Client: The target is a HORMA domain-containing protein from the fungal family Tulasnellaceae, possibly only one domain of it. The binder is a 72-residue minibinder, and it is the first baseline. How does it sit?
Target sequence: MPPPSQPVIALRGSATAIADYLRYAIYSILFLRGVYAIEDFMVVNKFDLELLIATNEELETYVSSVLSQVEQWLMTQTINQVVLVIVSKETKLTLERWVFDVKALEPPPGAPPKPESEVQAEVRSMLAGIRGTISMLSDIQEPALCNILAYIKDDGQDAAADGWEDTHTHAIEMDSATEVKLKKASTAVHQIQATIVYRDD
Starting binder sequence: MELTEELREEAEAFVEFALAQRDGIGEGDKKVMPFMFYYDGDIIIVFLKFRPDDDFDDALDRLEERLLEKLS

The two are predicted to dock like this:
């Protein structure tokens, strides 16, 4: 039995699990932060939790398409971050950012696979942590929208000149921003950690 | 084929927003953002990659090229 087929199977299963976590985290954030209303979601049971999936076609298509692409980047281990940005419709200013840091893990050769129940428990804990963190935030007092960004590794395809590329740092518009890091969750081959960055008012 | 005025306005707003999402200088990572729009009753999403030195006109030209390619 060639060993390479086992790492590919584990990598795909891990990428799917991380994408599933991101889906439920994003929907929870969008609902609990008031970006989308309750009628845009329905309740499902997953990870022994009552979680949300979108019934709003635009939202569902947007999130599913993004996460399908993120899943591919997880498979190629080229993704560093997924960021959910919440923006004021009126001012266009960023109200908060939910940063999901992703990194690859290299399990030792011969290590037993991480039990599925342990992965699910970590995912449950991370999703509960999101809800707990949101309960401590002030409500968003204005209509908002969201955007998702991804940061992927530069593979050198568009070779830039070596040397200094000068871009001035702009003035910080969120001088009173606060960061809160949540607990990490891991599969056998990926680790993910959420951080919220929001304005202190 | 030519983009509708409405889609062009959405593309401009998207590029303006995407460029405003600044990262730390010198990180080297590419920023990727999905642009979602309607065409002929379908929802279509195009992913746009941004480089550190992109300006509005360059990014917009590239997005418009991708939109025309996707719609052809």
């Amino acid at each position: 039995m060639p060993p390479p087929s086992q790492p590919v199977i584990a990598l795909r299963g891990s990428a799917t699990a991380i994408a599933d976590y991101l889906r439920y985290a994003i929907y929870s954030i969008l609902f609990l932060r008031g970006v989308y209303a309750i009628e845009d979601f329905m309740v499902v049971n997953k990870f022994d939790l009552e979680l949300l999936i979108a019934t709003n076609e635009e939202l569902e298509t947007y999130v599913s398409s993004v996460l399908s692409q993120v899943e591919q980047w997880l498979m190629t281990q080229t993704i560093n971050q997924v960021v959910l940005v919440i923006v004021s419709k009126e001012t266009k200013l960023t109200l908060e950012r939910w940063v999901f840091d992703v990194k690859a893990l290299e399990p030792p050769p011969g290590a037993p696979p991480k039990p599925e129940s342990e992965v699910q428990a970590e995912v449950r804990s991370m999703l509960a942590g999101i809800r707990g963190t949101i309960s401590m935030l002030s409500d968003i007092q204005e209509p908002a929208l969201c955007n998702i960004l991804a940061y992927i590794k530069d593979d050198g395809q568009d070779a830039a000149a070596d040397g200094w590329e000068d871009t001035h740092t702009h003035a910080i518009e969120m001088d009173s921003a606060t960061e809160v890091k949540l607990k990490k969750a891991s599969t056998a081959v990926h680790q993910i950690q959420a951080t919220i960055v929001y304005r202190d008012d | 084929m030519e983009l509708t005025e409405e889609l062009r306005e959405e593309a401009e707003a998207f590029v303006e927003f995407a460029l405003a999402q600044r990262d730390g200088i010198g990180e080297g990572d590419k920023k990727v953002m999905p642009f979602m729009f309607y065409y002929d009753g379908d929802i279509i999403i195009v992913f746009l990659k941004f480089r550190p030195d992109d300006d509005f006109d360059d990014a917009l030209d590239r997005l418009e090229e991708r939109l025309l390619e996707k719609l052809s």

Consultant: Every structure and every outcome discussed here is computed, not measured: they are predictions from a structural model, likely but unverified. In that model, the binder uses its first helix and two strands. On the helix, F17 rests against the target's V85, V87 and N147, while Q21 hydrogen-bonds to the target's R97. The first strand runs beside a target strand, where binder K30 and V32 form backbone-to-backbone hydrogen bonds with the target's I152 and A150. Further along, M33 meets the target's N147 and L149, and P34 and M36 reach its helical surface around E58, Y62 and V66. The second strand adds I43, I45 and F47, which cover target residues from E57 to Q69.

Client: Start with the two strands. What do K to M at position 30 and I to V at position 43 do together?

Consultant: This variant is expected to make little difference, so the baseline stays as it is. K30 begins with salt bridges to the target's D154, D155 and D158. M30 has no charge and loses them, but keeps the backbone bond to I152 and its contact with D154. V43 still meets the target's T61 but no longer E57 or E58. The binder also shifts on the target, and the contacts don't show what offsets the losses.

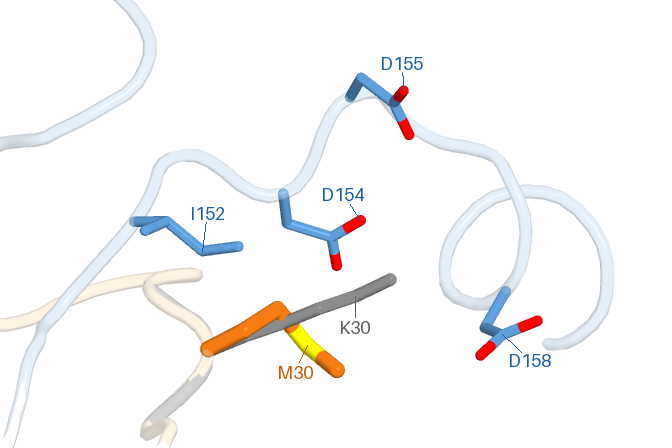
K30M beside the target's I152, D154, D155 and D158, with the old side chain in gray, the new one in orange and target residues in blue. Only one of the repeated predictions is pictured each time, with dashes for its possible hydrogen bonds; the discussion ignores those that don't recur across predictions.

Client: Now the second strand alone: I to V at position 45 and F to Y at position 47?

Consultant: That pair is expected to hurt binding, and neither mutation is kept. In the baseline, I45 lies against the target's T61 and Y62, and F47 against its V66 and Q69. The model does not place either replacement clearly, so there are no new contacts to compare. One possible reason is that tyrosine brings a polar hydroxyl to a site where phenylalanine meets nonpolar V66, but the two mutations are not separated here.

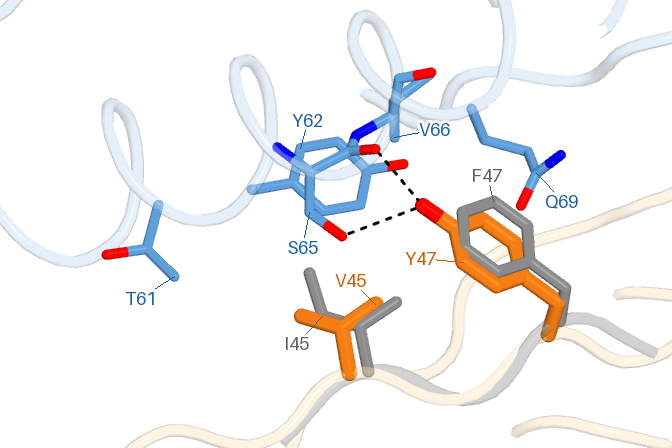
I45V and F47Y near the target's T61, Y62, S65, V66 and Q69.

Client: What about Y to W at position 38, near the end of the first strand, with I to Q at position 45?

Consultant: Binding is expected to suffer, so the baseline is unchanged. Y38 starts with a hydrogen bond to the target's E58 and also rests against it, while I45 covers T61 and Y62. Again, neither new side chain has a clear predicted position. Glutamine is polar where isoleucine offered a purely nonpolar surface, which may count against it, though the tryptophan could be equally responsible.

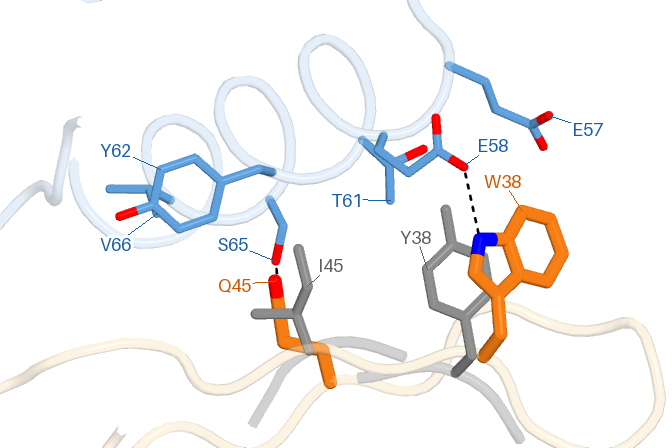
Y38W and I45Q near the target's E57, E58, T61, Y62, S65 and V66.

Client: Try lengthening two acids: D to E at position 23 on the first helix, and D to E at position 29 at the start of the first strand.

Consultant: The variant is expected to be about neutral, and the baseline keeps both aspartates. D23 rests against the target's Y151; E23 only grazes that residue, along with D166, H168, T169 and A171. E29 keeps the hydrogen bond that D29 makes to the target's N80. Elsewhere, binder Q21 loses its contact with L149. Both mutations preserve the negative charge, which may be why so little changes.

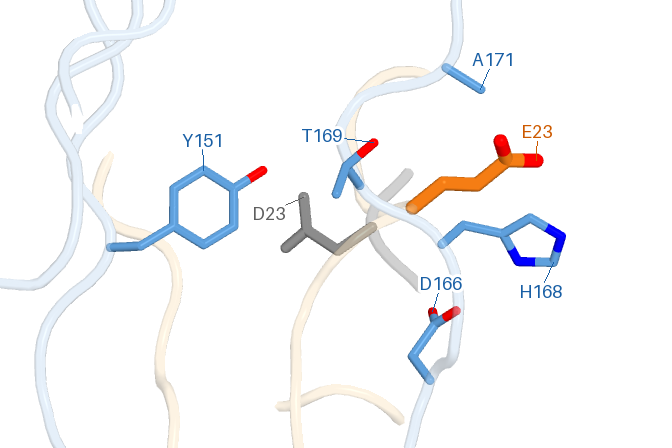
D23E near the target's Y151, D166, H168, T169 and A171.

Client: And R to Q at position 22 on the helix, with I to L at position 45?

Consultant: Little change is expected here either, and neither mutation is carried forward. R22 makes only light contact with the target's H170, and Q22 makes equally light contact with Y151 and I172. L45 still covers the target's Y62 but exchanges T61 for S65. Leucine is as nonpolar as isoleucine and similar in size, a plausible reason the site tolerates it.

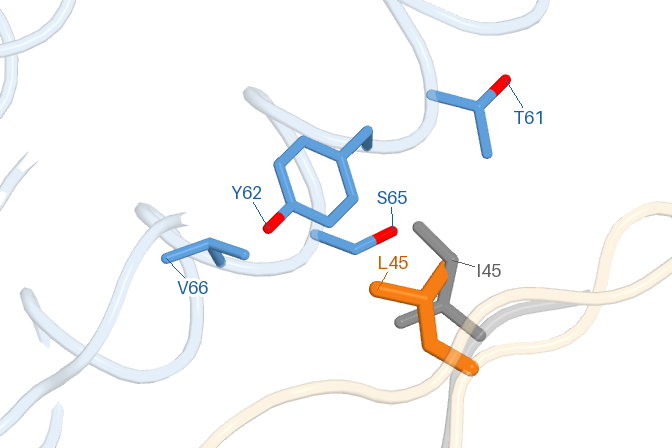
I45L near the target's T61, Y62, S65 and V66.

Client: Next, two tyrosines: G to Y at position 24, near the end of the first helix, and I to Y at position 43 on the second strand?

Consultant: This variant is expected to help, and both mutations join the baseline. G24 has no lasting contact with the target, whereas Y24 lightly touches Q81, A171 and M174. Y43 keeps all three of isoleucine's partners: the target's E57, E58 and T61. Nearby, binder M36 gains T61 as I45 loses it. Tyrosine has both a broad ring and a polar hydroxyl, which may suit that mixed patch, but the gain can't be divided between the two positions.

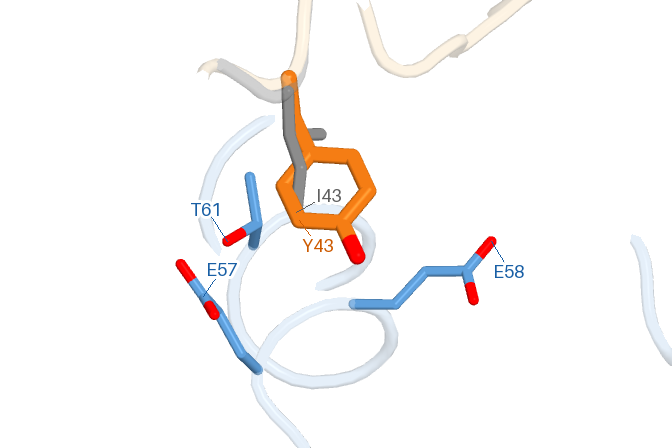
I43Y beside the target's E57, E58 and T61.

Client: On that updated baseline, consider three mutations: E to P at position 27 in the loop after the helix, D to E at position 29, and M to Q at position 36 on the first strand.

Consultant: Together they are expected to help, so all three are carried forward. Position 27 has no steady contact before or after, and E29 preserves the hydrogen bond to the target's N80. The clearest change is at 36. M36 rests against the target's E58, T61 and Y62; the Q36 side chain still meets T61 and Y62 and adds hydrogen bonds to the backbone of E58 and Y62. Binder I25 loses its contact with Y151. Glutamine's polar amide may account for some of the gain, but the three are not tested separately.

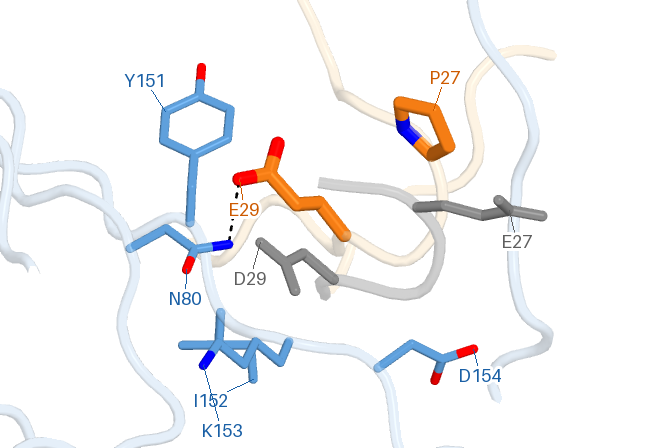
E27P and D29E near the target's N80, Y151, I152, K153 and D154.

Client: What follows from I to F at position 25 in that same loop, and V to A at position 32 in the middle of the first strand?

Consultant: Binding is expected to be hurt badly, and the baseline keeps I25 and V32. I25 only skims the target's Y151 and T169, and F25 does no better against Y151, D166 and H168. A32 keeps its backbone bond to A150 and its contact with W73, but loses I152. The binder shifts, giving K30 and K49 contact with I152 and F47 contact with W73, yet this doesn't rescue the prediction. Alanine's smaller nonpolar surface may be part of the cause.

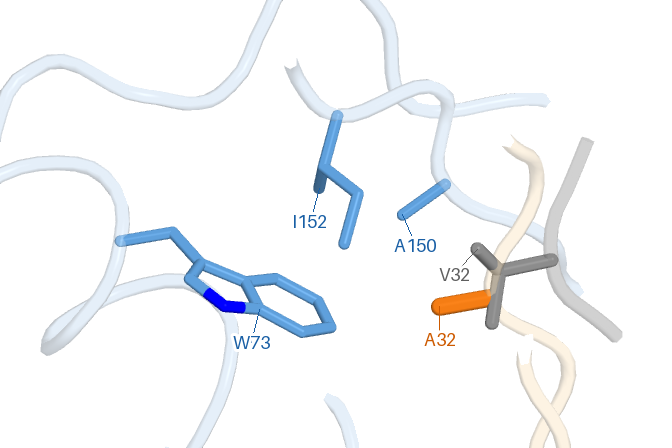
V32A near the target's W73, A150 and I152.

Client: Then two loop positions: G to K at position 28, just before the first strand, and P to S at position 52, after the second?

Consultant: A large loss is expected, so neither is adopted. G28 forms a backbone-to-backbone hydrogen bond with the target's D154, and P52 rests against its T169. The model gives no clear position for either replacement. Lysine puts a long side chain where glycine has none, and there may be no room for it, but the serine is not ruled out as a contributor.

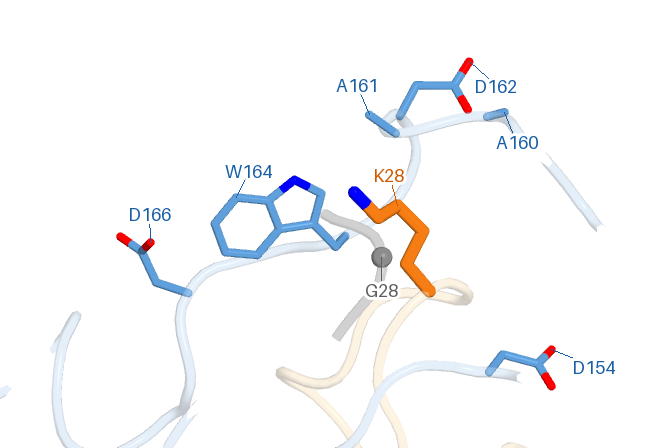
G28K near the target's D154, A160, A161, D162, W164 and D166.

Client: How about K to P at position 31 on the first strand, with I to S at position 45 and K to V at position 49, both on the second?

Consultant: The trio is expected to hurt, and the baseline stands. P31 still meets the target's Y151, as K31 does. S45 replaces isoleucine's contact with S65 by a hydrogen bond to it. V49 reaches A159 and W164, where K49 merely grazes I152. Binder F17, Q21 and Y24 gain contacts with V85, L149 and R97, while salt bridges from D23 to R97 and from K30 to D154 disappear. One possible factor is that serine is smaller and more polar than isoleucine, but the blame can't be assigned.

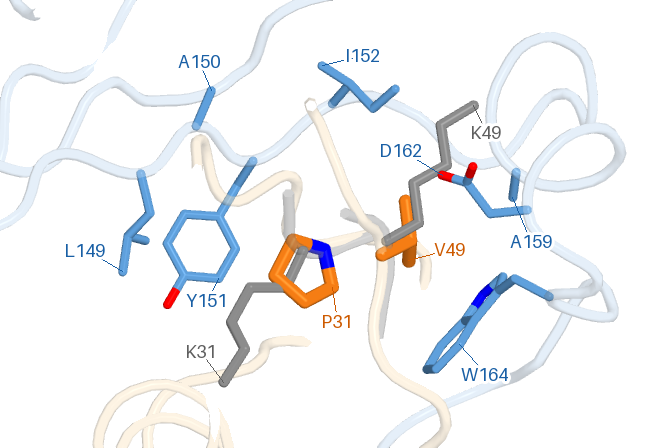
K31P and K49V near the target's L149, A150, Y151, I152, A159, D162 and W164.

Client: Position 31 again, this time K to L, with L to M at position 48 on the second strand?

Consultant: This variant is expected to help greatly, and both mutations enter the baseline. K31 touches only the target's Y151; L31 covers both Y151 and L149. Position 48 has no steady target contact either way. The binder shifts, so F17 gains V85, and Q21 gains L149 and a hydrogen bond from its backbone to Y151. In exchange, Q21's bond to T94, D23's salt bridge to R97 and Q36's contact with T61 are lost. A nonpolar side chain plausibly suits L149 better than a charged one does, though L48M is not tested apart from it.

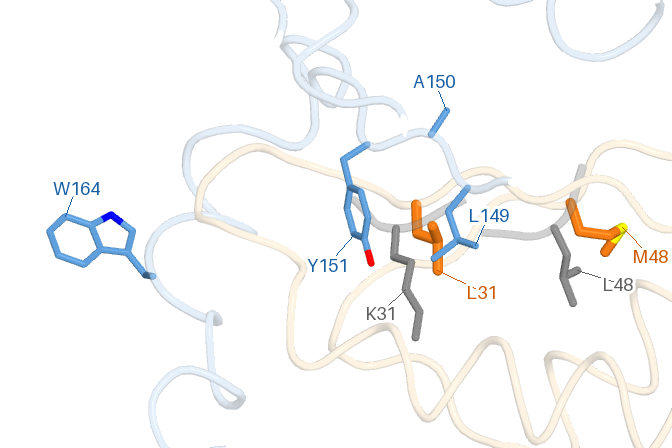
K31L and L48M near the target's L149, A150, Y151 and W164.

Client: With those in place, what about I to V at position 45 and F to L at position 47?

Consultant: No real difference is expected, and the baseline keeps I45 and F47. V45 holds on to the target's T61 and S65. L47 still meets Q69 but gives up V66, and Q21's backbone bond to Y151 is lost. Both replacements remain nonpolar, which may explain the tolerance. Because valine is accepted here, tyrosine at 47 looks the likelier problem in the earlier I45V and F47Y variant, although the baseline has changed since.

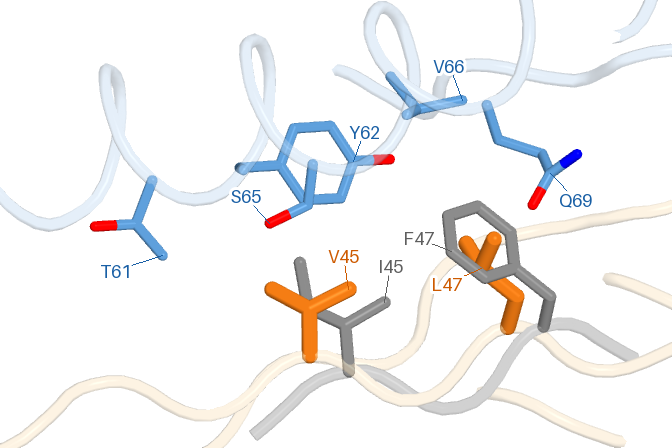
I45V and F47L near the target's T61, Y62, S65, V66 and Q69.

Client: Keep F to L at position 47, but pair it with M to A at position 33 on the first strand?

Consultant: That combination is expected to hurt, so it is set aside. M33 rests against the target's N147 and L149; A33 loses the first and only skims the second. L47 again lacks contact with V66. A new hydrogen bond from Q21 to T94 and a contact between P34 and I148 don't make up for it. Trimming two nonpolar side chains at once may remove too much contact.

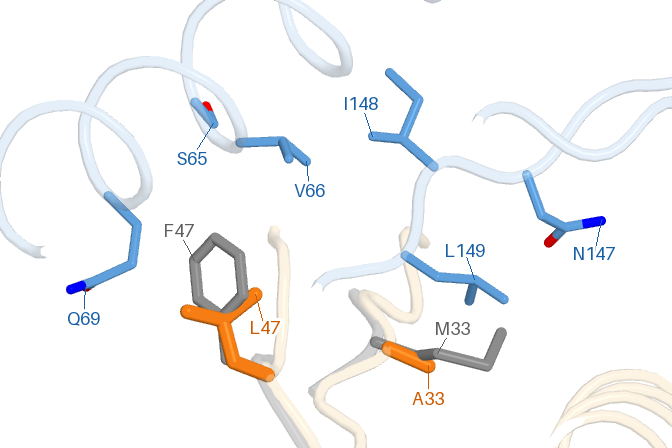
M33A and F47L near the target's S65, V66, Q69, N147, I148 and L149.

Client: Now two acids: A to E at position 13 on the first helix, and K to E at position 49 on the second strand?

Consultant: The pair is expected to help, and both become part of the baseline. A13 has no steady contact, while E13 forms a salt bridge with the target's K92, a natural match of opposite charges. Position 49 has no lasting contact before or after. Y24 now rests against A171, and E29 loses some contact with N80. The new salt bridge is the visible gain, but K49E may also contribute.

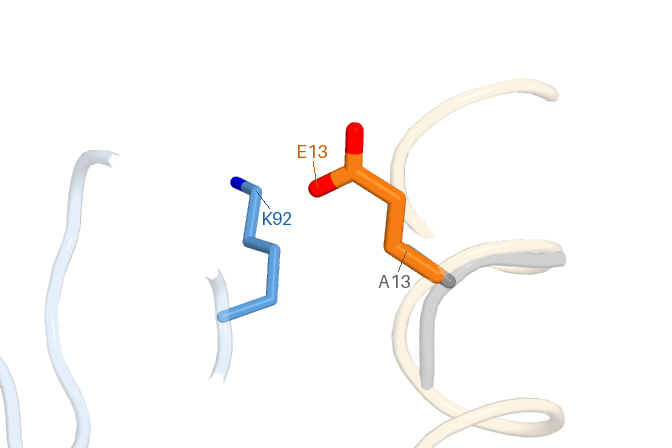
A13E beside the target's K92.

Client: What if G becomes T at position 28 and V becomes F at position 32?

Consultant: Binding is expected to get worse, so glycine and valine remain. The direct contacts give little warning: T28 keeps its backbone bond to the target's D154, and F32 keeps W73, I152 and the backbone bond to A150. Around them, Y24 leaves A171 for contact and a hydrogen bond with E173, and K30 loses I152. Both new side chains are larger, so crowding is a possible cause, but the contacts do not establish it.

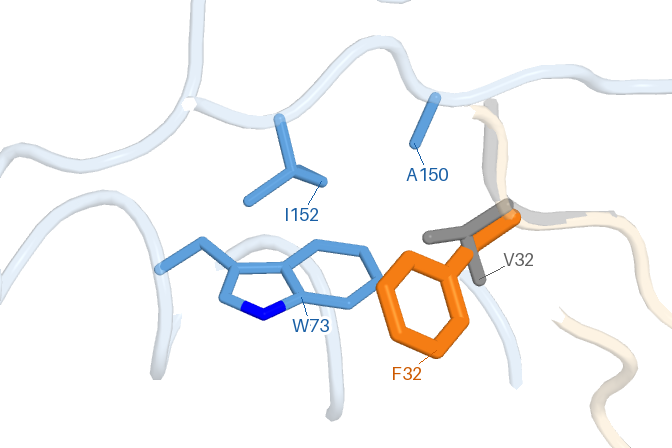
V32F near the target's W73, A150 and I152.

Client: Does M to A at position 33 fare differently alongside I to V at position 45?

Consultant: It is expected to leave binding about where it was, and neither mutation is carried forward. A33 again has only a light touch on the target's L149. V45 keeps S65 but loses T61. Since valine is still nonpolar, that side of the change may cost little.

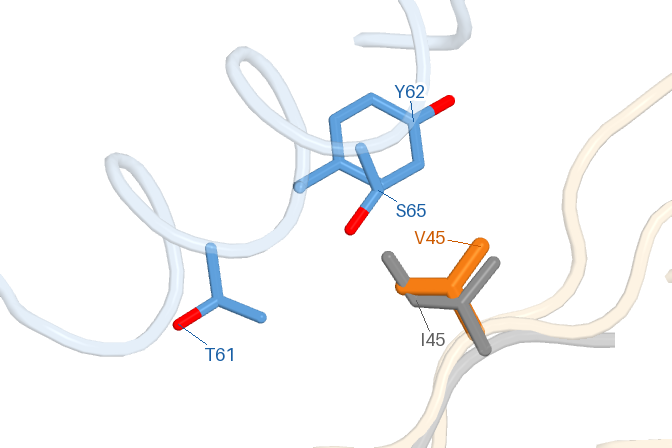
I45V near the target's T61, Y62 and S65.

Client: And M to A at position 33 with K to A at position 70, on the second helix?

Consultant: Again, the expected effect is close to nil, and the baseline is retained. A33 keeps just its light contact with L149, and position 70 has no steady target contact with either residue. E29 regains contact with N80 and P34 gains I148, while Y24 loses A171 and I45 loses T61. M33A now appears twice without a predicted loss, so its poor showing with F47L may depend on the combination.

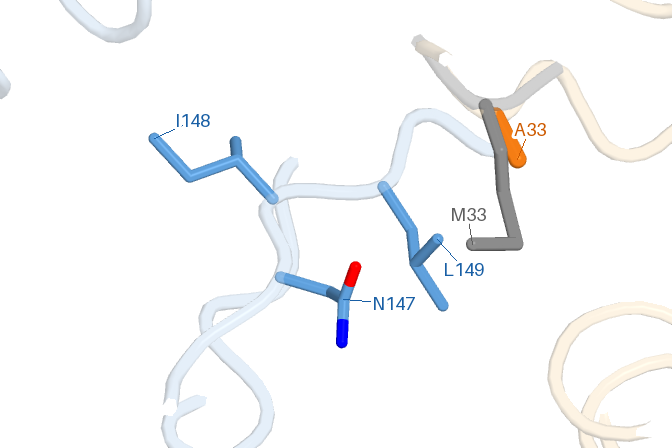
M33A near the target's N147, I148 and L149.

Client: That is the last variant. Which design comes out on top?

Consultant: The current baseline does, and it is expected to bind far better than the starting design. It carries A13E, G24Y, E27P, D29E, K31L, M36Q, I43Y, L48M and K49E.
Final binder sequence: MELTEELREEAEEFVEFALAQRDYIGPGEKLVMPFQFYYDGDYIIVFMEFRPDDDFDDALDRLEERLLEKLS

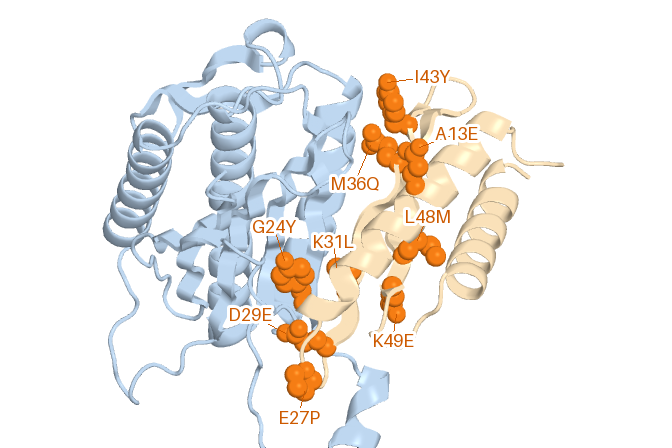
The whole final complex, with the target in pale blue, the binder in pale orange and the side chains that differ from the start as orange spheres.

Client: So what does this target want from a binder?

Consultant: The predictions favor a first strand that pairs with the target's A150 and I152 through the backbone of V32 and K30. Valine looks best at 32, since the variants with smaller alanine and larger phenylalanine both lose, though each carries a second mutation. Glycine is the safe choice at 28, as both variants replacing it are expected to hurt. Leucine at 31 suits the target's nonpolar L149 and Y151, though its large gain comes with L48M.

Over the target's helical surface, the predictions favor nonpolar residues at 45 and 47. Valine and leucine are tolerated at 45, while glutamine and serine appear only in losing combinations. Phenylalanine is the safest choice at 47: leucine's result depends on its partner, and tyrosine appears only in a loss. Position 33 seems forgiving by itself, but trimming it together with 47 is best avoided. Nearer E57, E58 and Y62, polar groups have a place, with tyrosine at 43 and glutamine at 36 both part of improved variants.

On the helix, an acid at 13 can pair with the target's K92, and tyrosine at 24 can reach the A171 region. Those two also arrive with other mutations, so their individual worth remains uncertain. Overall, the predictions favor matching nonpolar side chains to the target's nonpolar patches, placing polar or charged groups where they have a partner, and leaving the tight backbone pairing undisturbed.